Biochemist: The target is dihydrofolate reductase from Pterygota, the winged insects: MEPKLELMVAACSNMGIGFKGDLPWHLPSEKEFFTKMTNSTEDGKKKNAVIMGRKTWESIPAHRRPLSGRINVVLTRNKDLRFGDEVVVCNSFEEAVSVLSSSRYKEQIERFWVIGGAPIYEAALNSPHCHRVYFTKIMAEYECDTFFPSMDFGKFETIPDPHVSDEIQEEQGVRYRYQVFQAKH

The starting minibinder is: MSEAEEIEEEIYKLKREIRALDDILRDRVKDLKDVREKIRESGEGSGERRKLIELYIAISIKFISNLIEFRRVVAQYIRALARKARNQ

Structural biologist: Every structure here is predicted, and each effect comes from comparing computed interfaces, not from measurement.

Biochemist: What happens to the binder with phenylalanine in place of Glu9, alanine in place of Arg16 and alanine in place of Asp31?

Structural biologist: It ranks far worse than the start and has no reliable docked position. All three sit on its first helix. Glu9 and Arg16 originally hydrogen-bond to the target's loop around Gly44, while Asp31 forms a salt bridge with target Lys31. Nonpolar side chains can do neither, which may unsettle both ends of the interface.

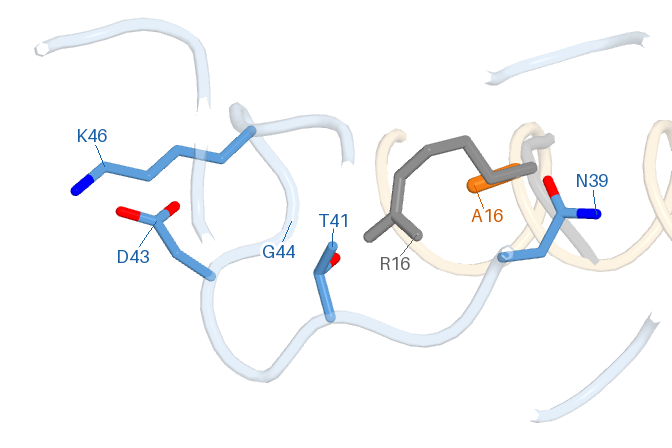
Alanine in place of Arg16, overlaid on the earlier pose near target Asn39, Thr41 and Gly44, with the old side chain gray, the new one orange and target residues blue. Dashes in these pictures mark polar contacts in a single prediction; some don't hold up in repeat predictions, and the text doesn't count them.

Biochemist: And isoleucine in place of Glu9, with tyrosine in place of Arg16?

Structural biologist: Predicted affinity decreases. Ile9 finds no lasting partner. Tyr16 reaches target Lys46 and Lys47 but gives up arginine's hydrogen bonds to target Asn39, Thr41 and Gly44, perhaps because one hydroxyl cannot replace a group with several donors.

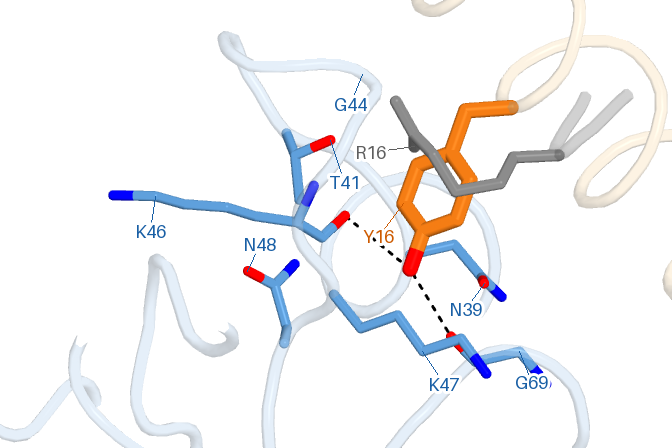
Tyrosine in place of Arg16, with target Asn39, Gly44, Lys46 and Lys47.

Biochemist: What about glutamate in place of Lys13 and tryptophan in place of Leu55?

Structural biologist: This mutant ranks far below the start, with its placement uncertain. Leu55, on the second helix, rests against target His26 and Gln172, where tryptophan may be too bulky. Lys13 only grazes the target's loop, but glutamate there could repel target Glu42.

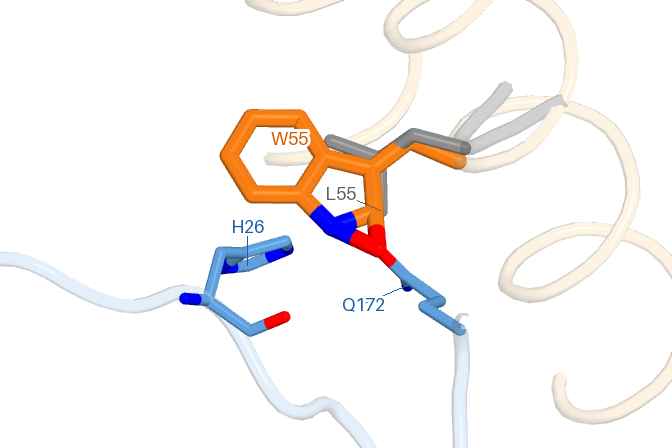
Tryptophan in place of Leu55, with target His26 and Gln172.

Biochemist: Suppose the binder has asparagine in place of Arg26 and leucine in place of Arg28.

Structural biologist: That is predicted to destabilize the complex greatly, leaving no convincing arrangement. Arg26 bonds to target Arg64 through its backbone, which asparagine could also do. Arg28 lies against target Pro28, hydrogen-bonds to its backbone and pairs with target Glu32. Leucine lacks the donors and charge, so I suspect that edit more.

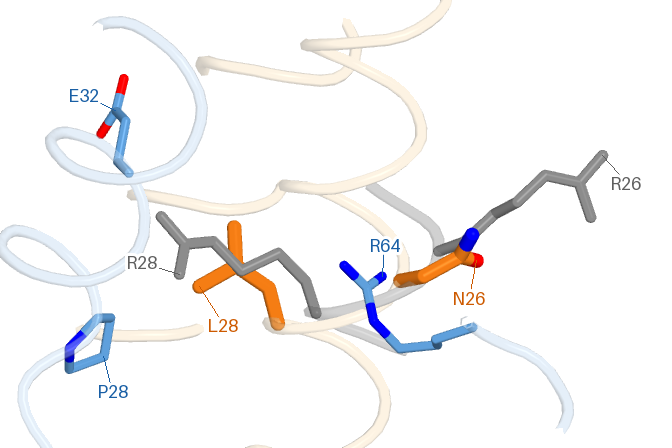
Leucine in place of Arg28 and asparagine in place of Arg26, with target Pro28, Glu32 and Arg64.

Biochemist: How about leucine in place of Lys62 and lysine in place of Ser65?

Structural biologist: The mutant ranks better and becomes the running best. On the second helix, position 62 trades a salt bridge with target Glu32 for packing against target Pro28, whose nonpolar ring plausibly suits leucine. Position 65 has no persistent contact before or after, though its contribution cannot be separated.

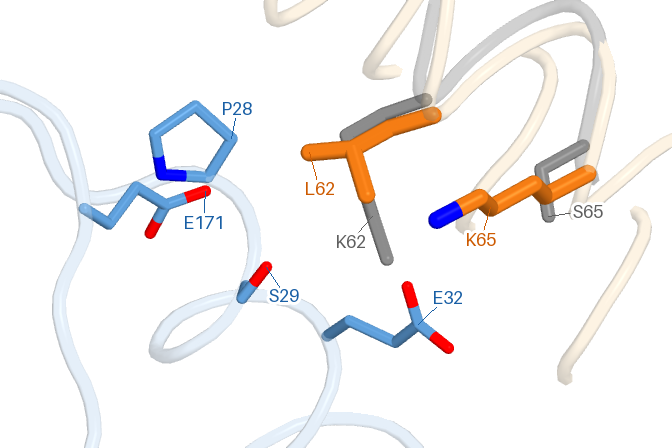
Leucine in place of Lys62 and lysine in place of Ser65, with target Pro28 and Glu32.

Biochemist: From there, what do methionine in place of Lys13 and aspartate in place of Arg28 do?

Structural biologist: Predicted affinity falls sharply, and the docking becomes unreliable. In the running best, Lys13 hydrogen-bonds to the backbone of target Glu42, which methionine's side chain cannot do. Aspartate at 28 puts a negative charge where arginine pairs with target Glu32, probably turning attraction into repulsion.

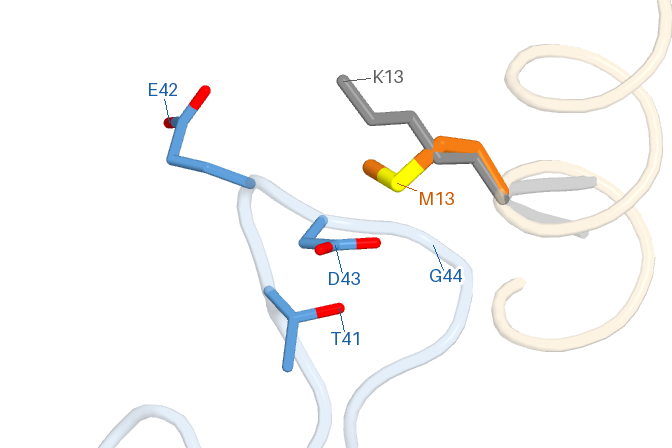
Methionine in place of Lys13, overlaid on the earlier pose near target Thr41, Glu42 and Gly44.

Biochemist: Consider methionine in place of Arg16, glutamate in place of Asp31 and valine in place of Glu54.

Structural biologist: Together they rank far worse. Glu31 keeps the salt bridge to target Lys31, and position 54 still only brushes target Gln172. The conspicuous loss is at 16: arginine here bonds to the backbone of target Asn39, Lys46 and Gly69, whereas methionine merely skims Asn39. Length without donors seems insufficient.

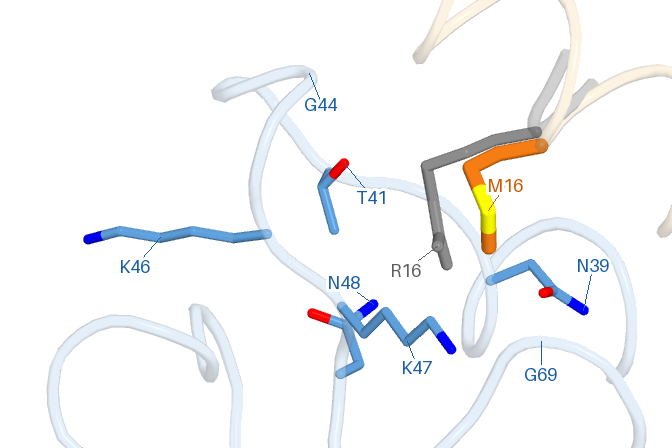
Methionine in place of Arg16, with target Asn39, Lys46 and Gly69.

Biochemist: What of glutamine in place of Glu54 and arginine in place of Glu69?

Structural biologist: They are expected to reduce affinity greatly, and no trustworthy complex emerges. Glu54 hardly meets the target. Glu69, on the second helix, sits near target Glu32 but forms a salt bridge with target Lys36. Reversing its charge may cost more at the lysine than it gains at the glutamate.

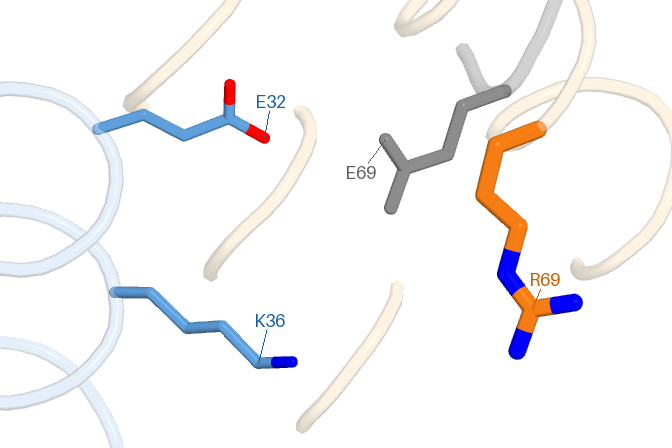
Arginine in place of Glu69, with target Glu32 and Lys36.

Biochemist: And serine in place of Arg28, with glutamate in place of Asp31?

Structural biologist: That ranks far below the running best. Glu31 still pairs with target Lys31, but serine, presumably too short, loses arginine's hold on target Pro28 and Glu32. The bridge from binder Glu69 to target Lys36 also disappears.

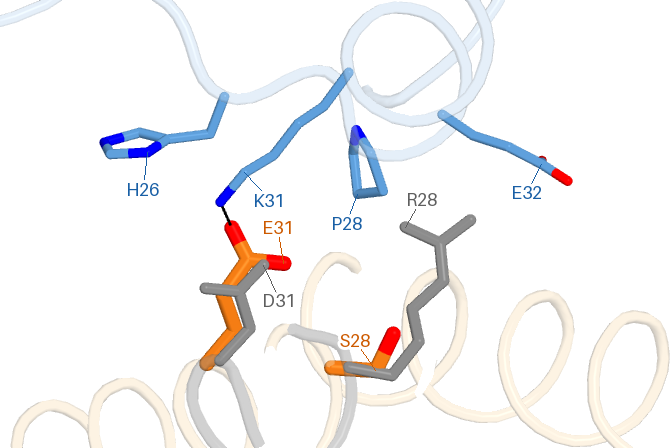
Glutamate in place of Asp31 and serine in place of Arg28, with target Pro28, Lys31 and Glu32.

Biochemist: What follows from asparagine in place of Glu9 and tryptophan in place of Lys30?

Structural biologist: Predicted affinity increases, and both edits join the running best. Neutral Asn9 removes a like charge beside target Asp43, keeps the bond to target Gly44's backbone and adds one to Glu42's. Binder Lys13 gains a salt bridge with target Glu42. Trp30 lies against target His63, as lysine does. Relieved repulsion is a plausible explanation, but neither edit is tested alone.

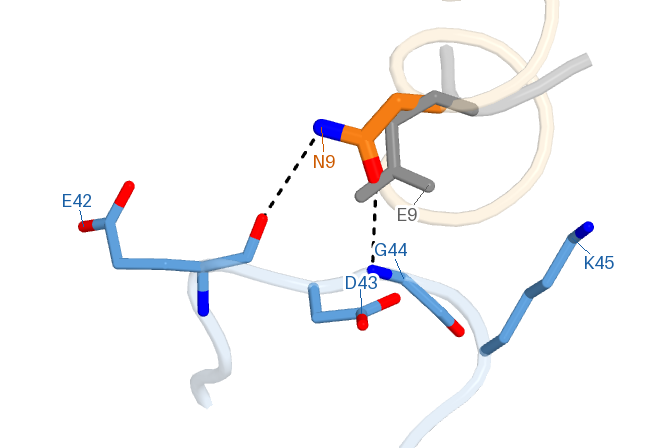
Asparagine in place of Glu9, with target Glu42, Asp43 and Gly44.

Biochemist: What about valine in place of Leu62, with arginine in place of Glu69?

Structural biologist: The pair is predicted to destabilize the complex severely. Valine still touches target Pro28, but Arg69 faces target Lys36 with a like charge instead of a salt bridge. Binder Arg28 also loses its bond to target Pro28's backbone. Repulsion and shorter packing could both contribute.

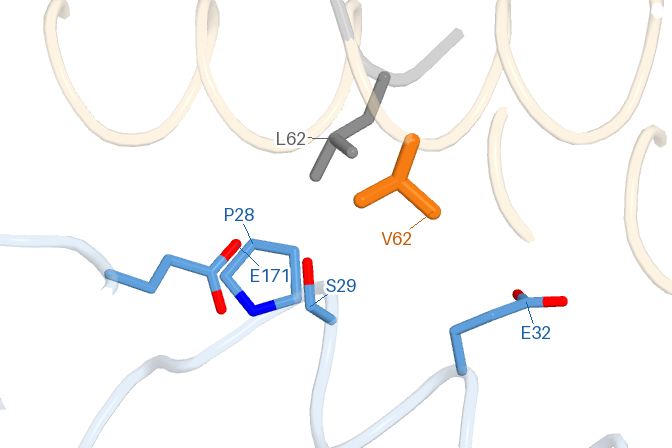
Valine in place of Leu62, with target Pro28 and Glu32.

Biochemist: Take isoleucine in place of Glu8, valine in place of Ala20 and threonine in place of Ala58.

Structural biologist: These are expected to enhance affinity, and all three carry forward. Val20 extends alanine's packing on target Asn39 to Lys36. Thr58 meets target Glu171 and hydrogen-bonds to Gln172, which alanine barely reaches. Ile8 only grazes target Lys45. Modestly larger side chains seem to fill gaps, although binder Asp23 loses its bridge to target Arg70.

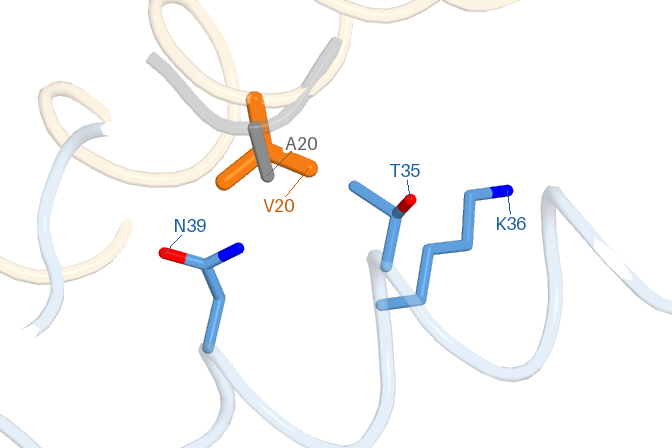
Valine in place of Ala20, with target Thr35, Lys36 and Asn39.

Biochemist: How does isoleucine in place of Leu55 fare with arginine in place of Glu69?

Structural biologist: It ranks worse. Ile55 keeps target His26 and Gln172 as neighbours but loses Pro28 and the backbone bond to Gln172, possibly because it branches differently. Arg69 has no stable partner, so the bridge to target Lys36 goes, as does binder Asp31's bridge to target Lys31.

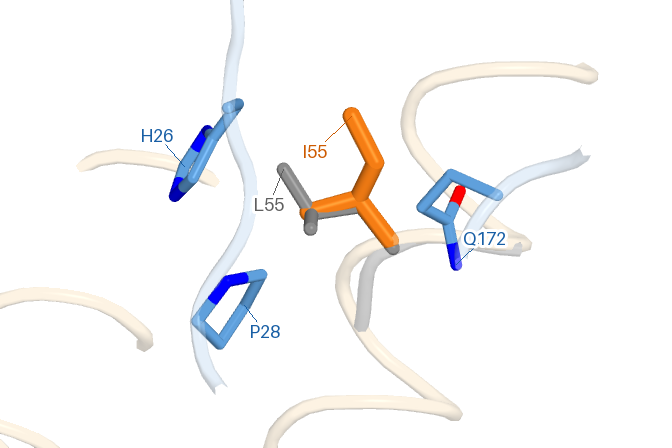
Isoleucine in place of Leu55, with target His26, Pro28 and Gln172.

Biochemist: What about valine in place of Arg16, tyrosine in place of Arg19 and phenylalanine in place of Arg28?

Structural biologist: Predicted affinity drops. Val16 packs against target Ser40 and Gly44, and Tyr19 against target Asn39, but the arginines' hydrogen bonds vanish, including Arg19's to target Asn39 and Ser68. Phe28 scarcely reaches target Pro28 and Glu32. Packing apparently does not compensate for these polar contacts.

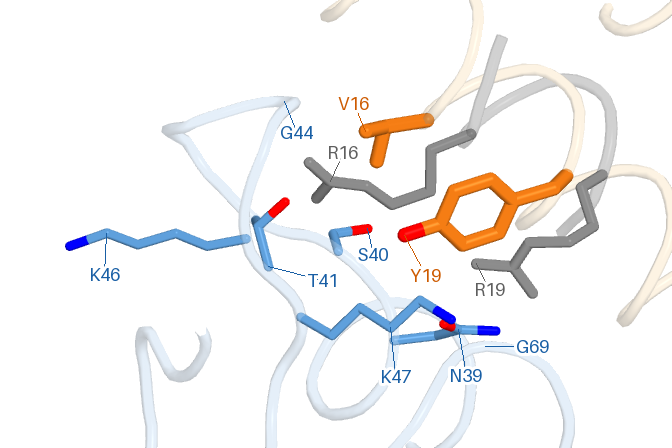
Valine in place of Arg16 and tyrosine in place of Arg19, with target Asn39, Ser40 and Gly44.

Biochemist: And glutamate in place of Asn9, leucine in place of Arg28 and alanine in place of Leu55?

Structural biologist: The mutant ranks far worse. Glu9 loses asparagine's bonds to the target's loop, Leu28 makes no sustained contact, and Ala55 retains only a faint touch on target His26 and Gln172. Three anchoring points loosen together, so none takes the blame alone.

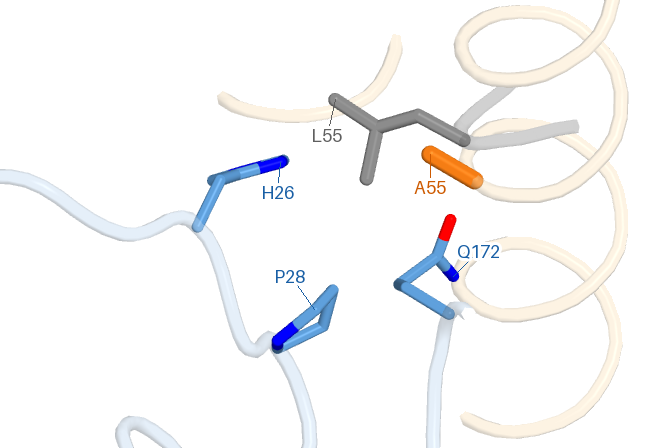
Alanine in place of Leu55, with target His26, Pro28 and Gln172.

Biochemist: What do asparagine in place of Tyr12 and glutamate in place of Trp30 do?

Structural biologist: Predicted affinity is essentially unchanged, and the running best stays. Asn12 keeps tyrosine's contact with target Gly44 but not Lys45. Glu30 leaves target His63 and just brushes Arg64. Neither aromatic ring appears essential.

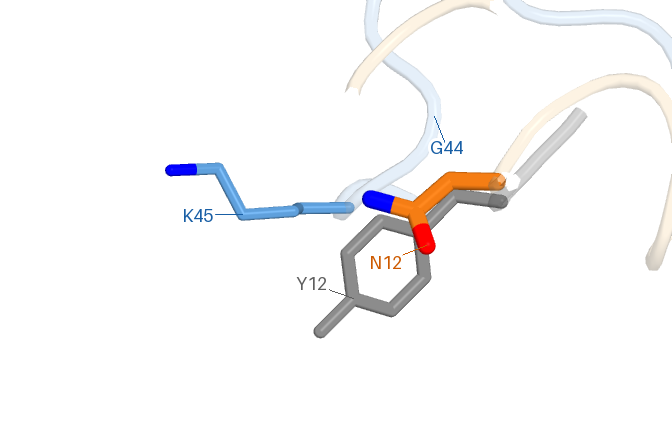
Asparagine in place of Tyr12, with target Gly44 and Lys45.

Biochemist: How about valine in place of Ile24, tyrosine in place of Trp30 and serine in place of Glu54?

Structural biologist: It ranks about level, so these edits are not kept. Val24 still packs against target Thr35, exchanging Lys36 for Glu32, and Tyr30 preserves the contact with target His63. Ser54 gains hydrogen bonding to target Gln172, without evident net benefit.

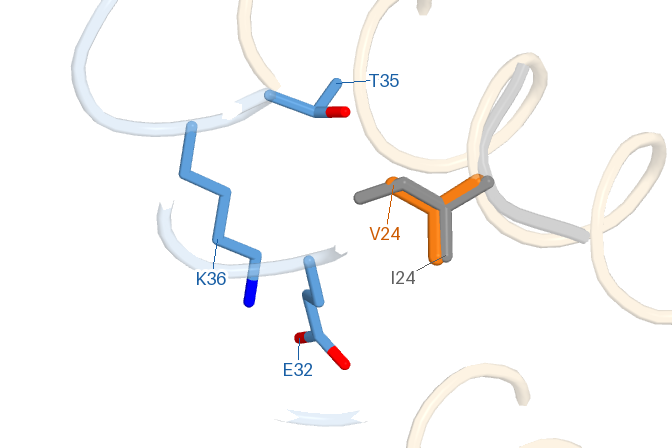
Valine in place of Ile24, with target Glu32, Thr35 and Lys36.

Biochemist: Which design is best overall?

Structural biologist: The one carrying Ile8, Asn9, Val20, Trp30, Thr58, Leu62 and Lys65. It ranks far better than the start, with a confidently predicted interface: MSEAEEIINEIYKLKREIRVLDDILRDRVWDLKDVREKIRESGEGSGERRKLIELYITISILFIKNLIEFRRVVAQYIRALARKARNQ

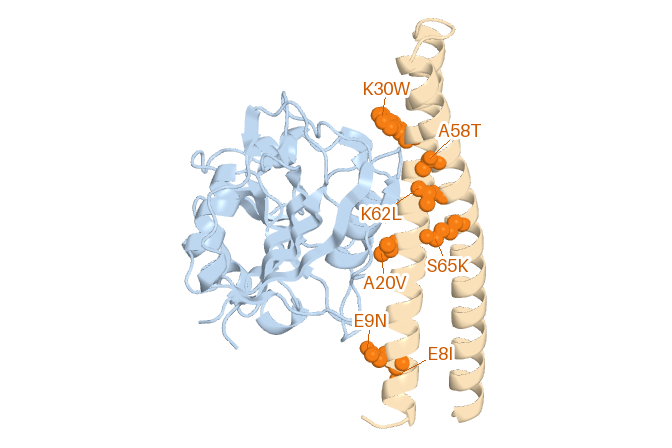
The whole final complex, with the target pale blue, the binder pale orange and side chains that differ from the start as orange spheres.

Biochemist: So what does this target want from a binder?

Structural biologist: With the caveat that edits always come in groups, the predictions favor polar anchors along the first helix: Arg16 and neutral Asn9 hydrogen-bonding to the target's stretch from Asn39 to Gly44, Lys13 beside target Glu42, and Arg28 spanning target Pro28 and Glu32. Every mutant replacing Arg16 or Arg28 ranks worse. Acidic binder residues at 23, 27, 31 and 69 complement target Arg64, Lys31 and Lys36.

They also favor moderately sized nonpolar side chains: Leu55, Ile59 and Leu62 around target Pro28, and Val20 and Ile24 along the target helix bearing Lys36. Thr58 adds a hydrogen bond to target Gln172, while binder positions 12 and 30 look tolerant. The predictions argue against negative charge at 9 or 28, arginine at 69, a much larger or smaller residue at 55, and trading the anchoring arginines for hydrophobic side chains.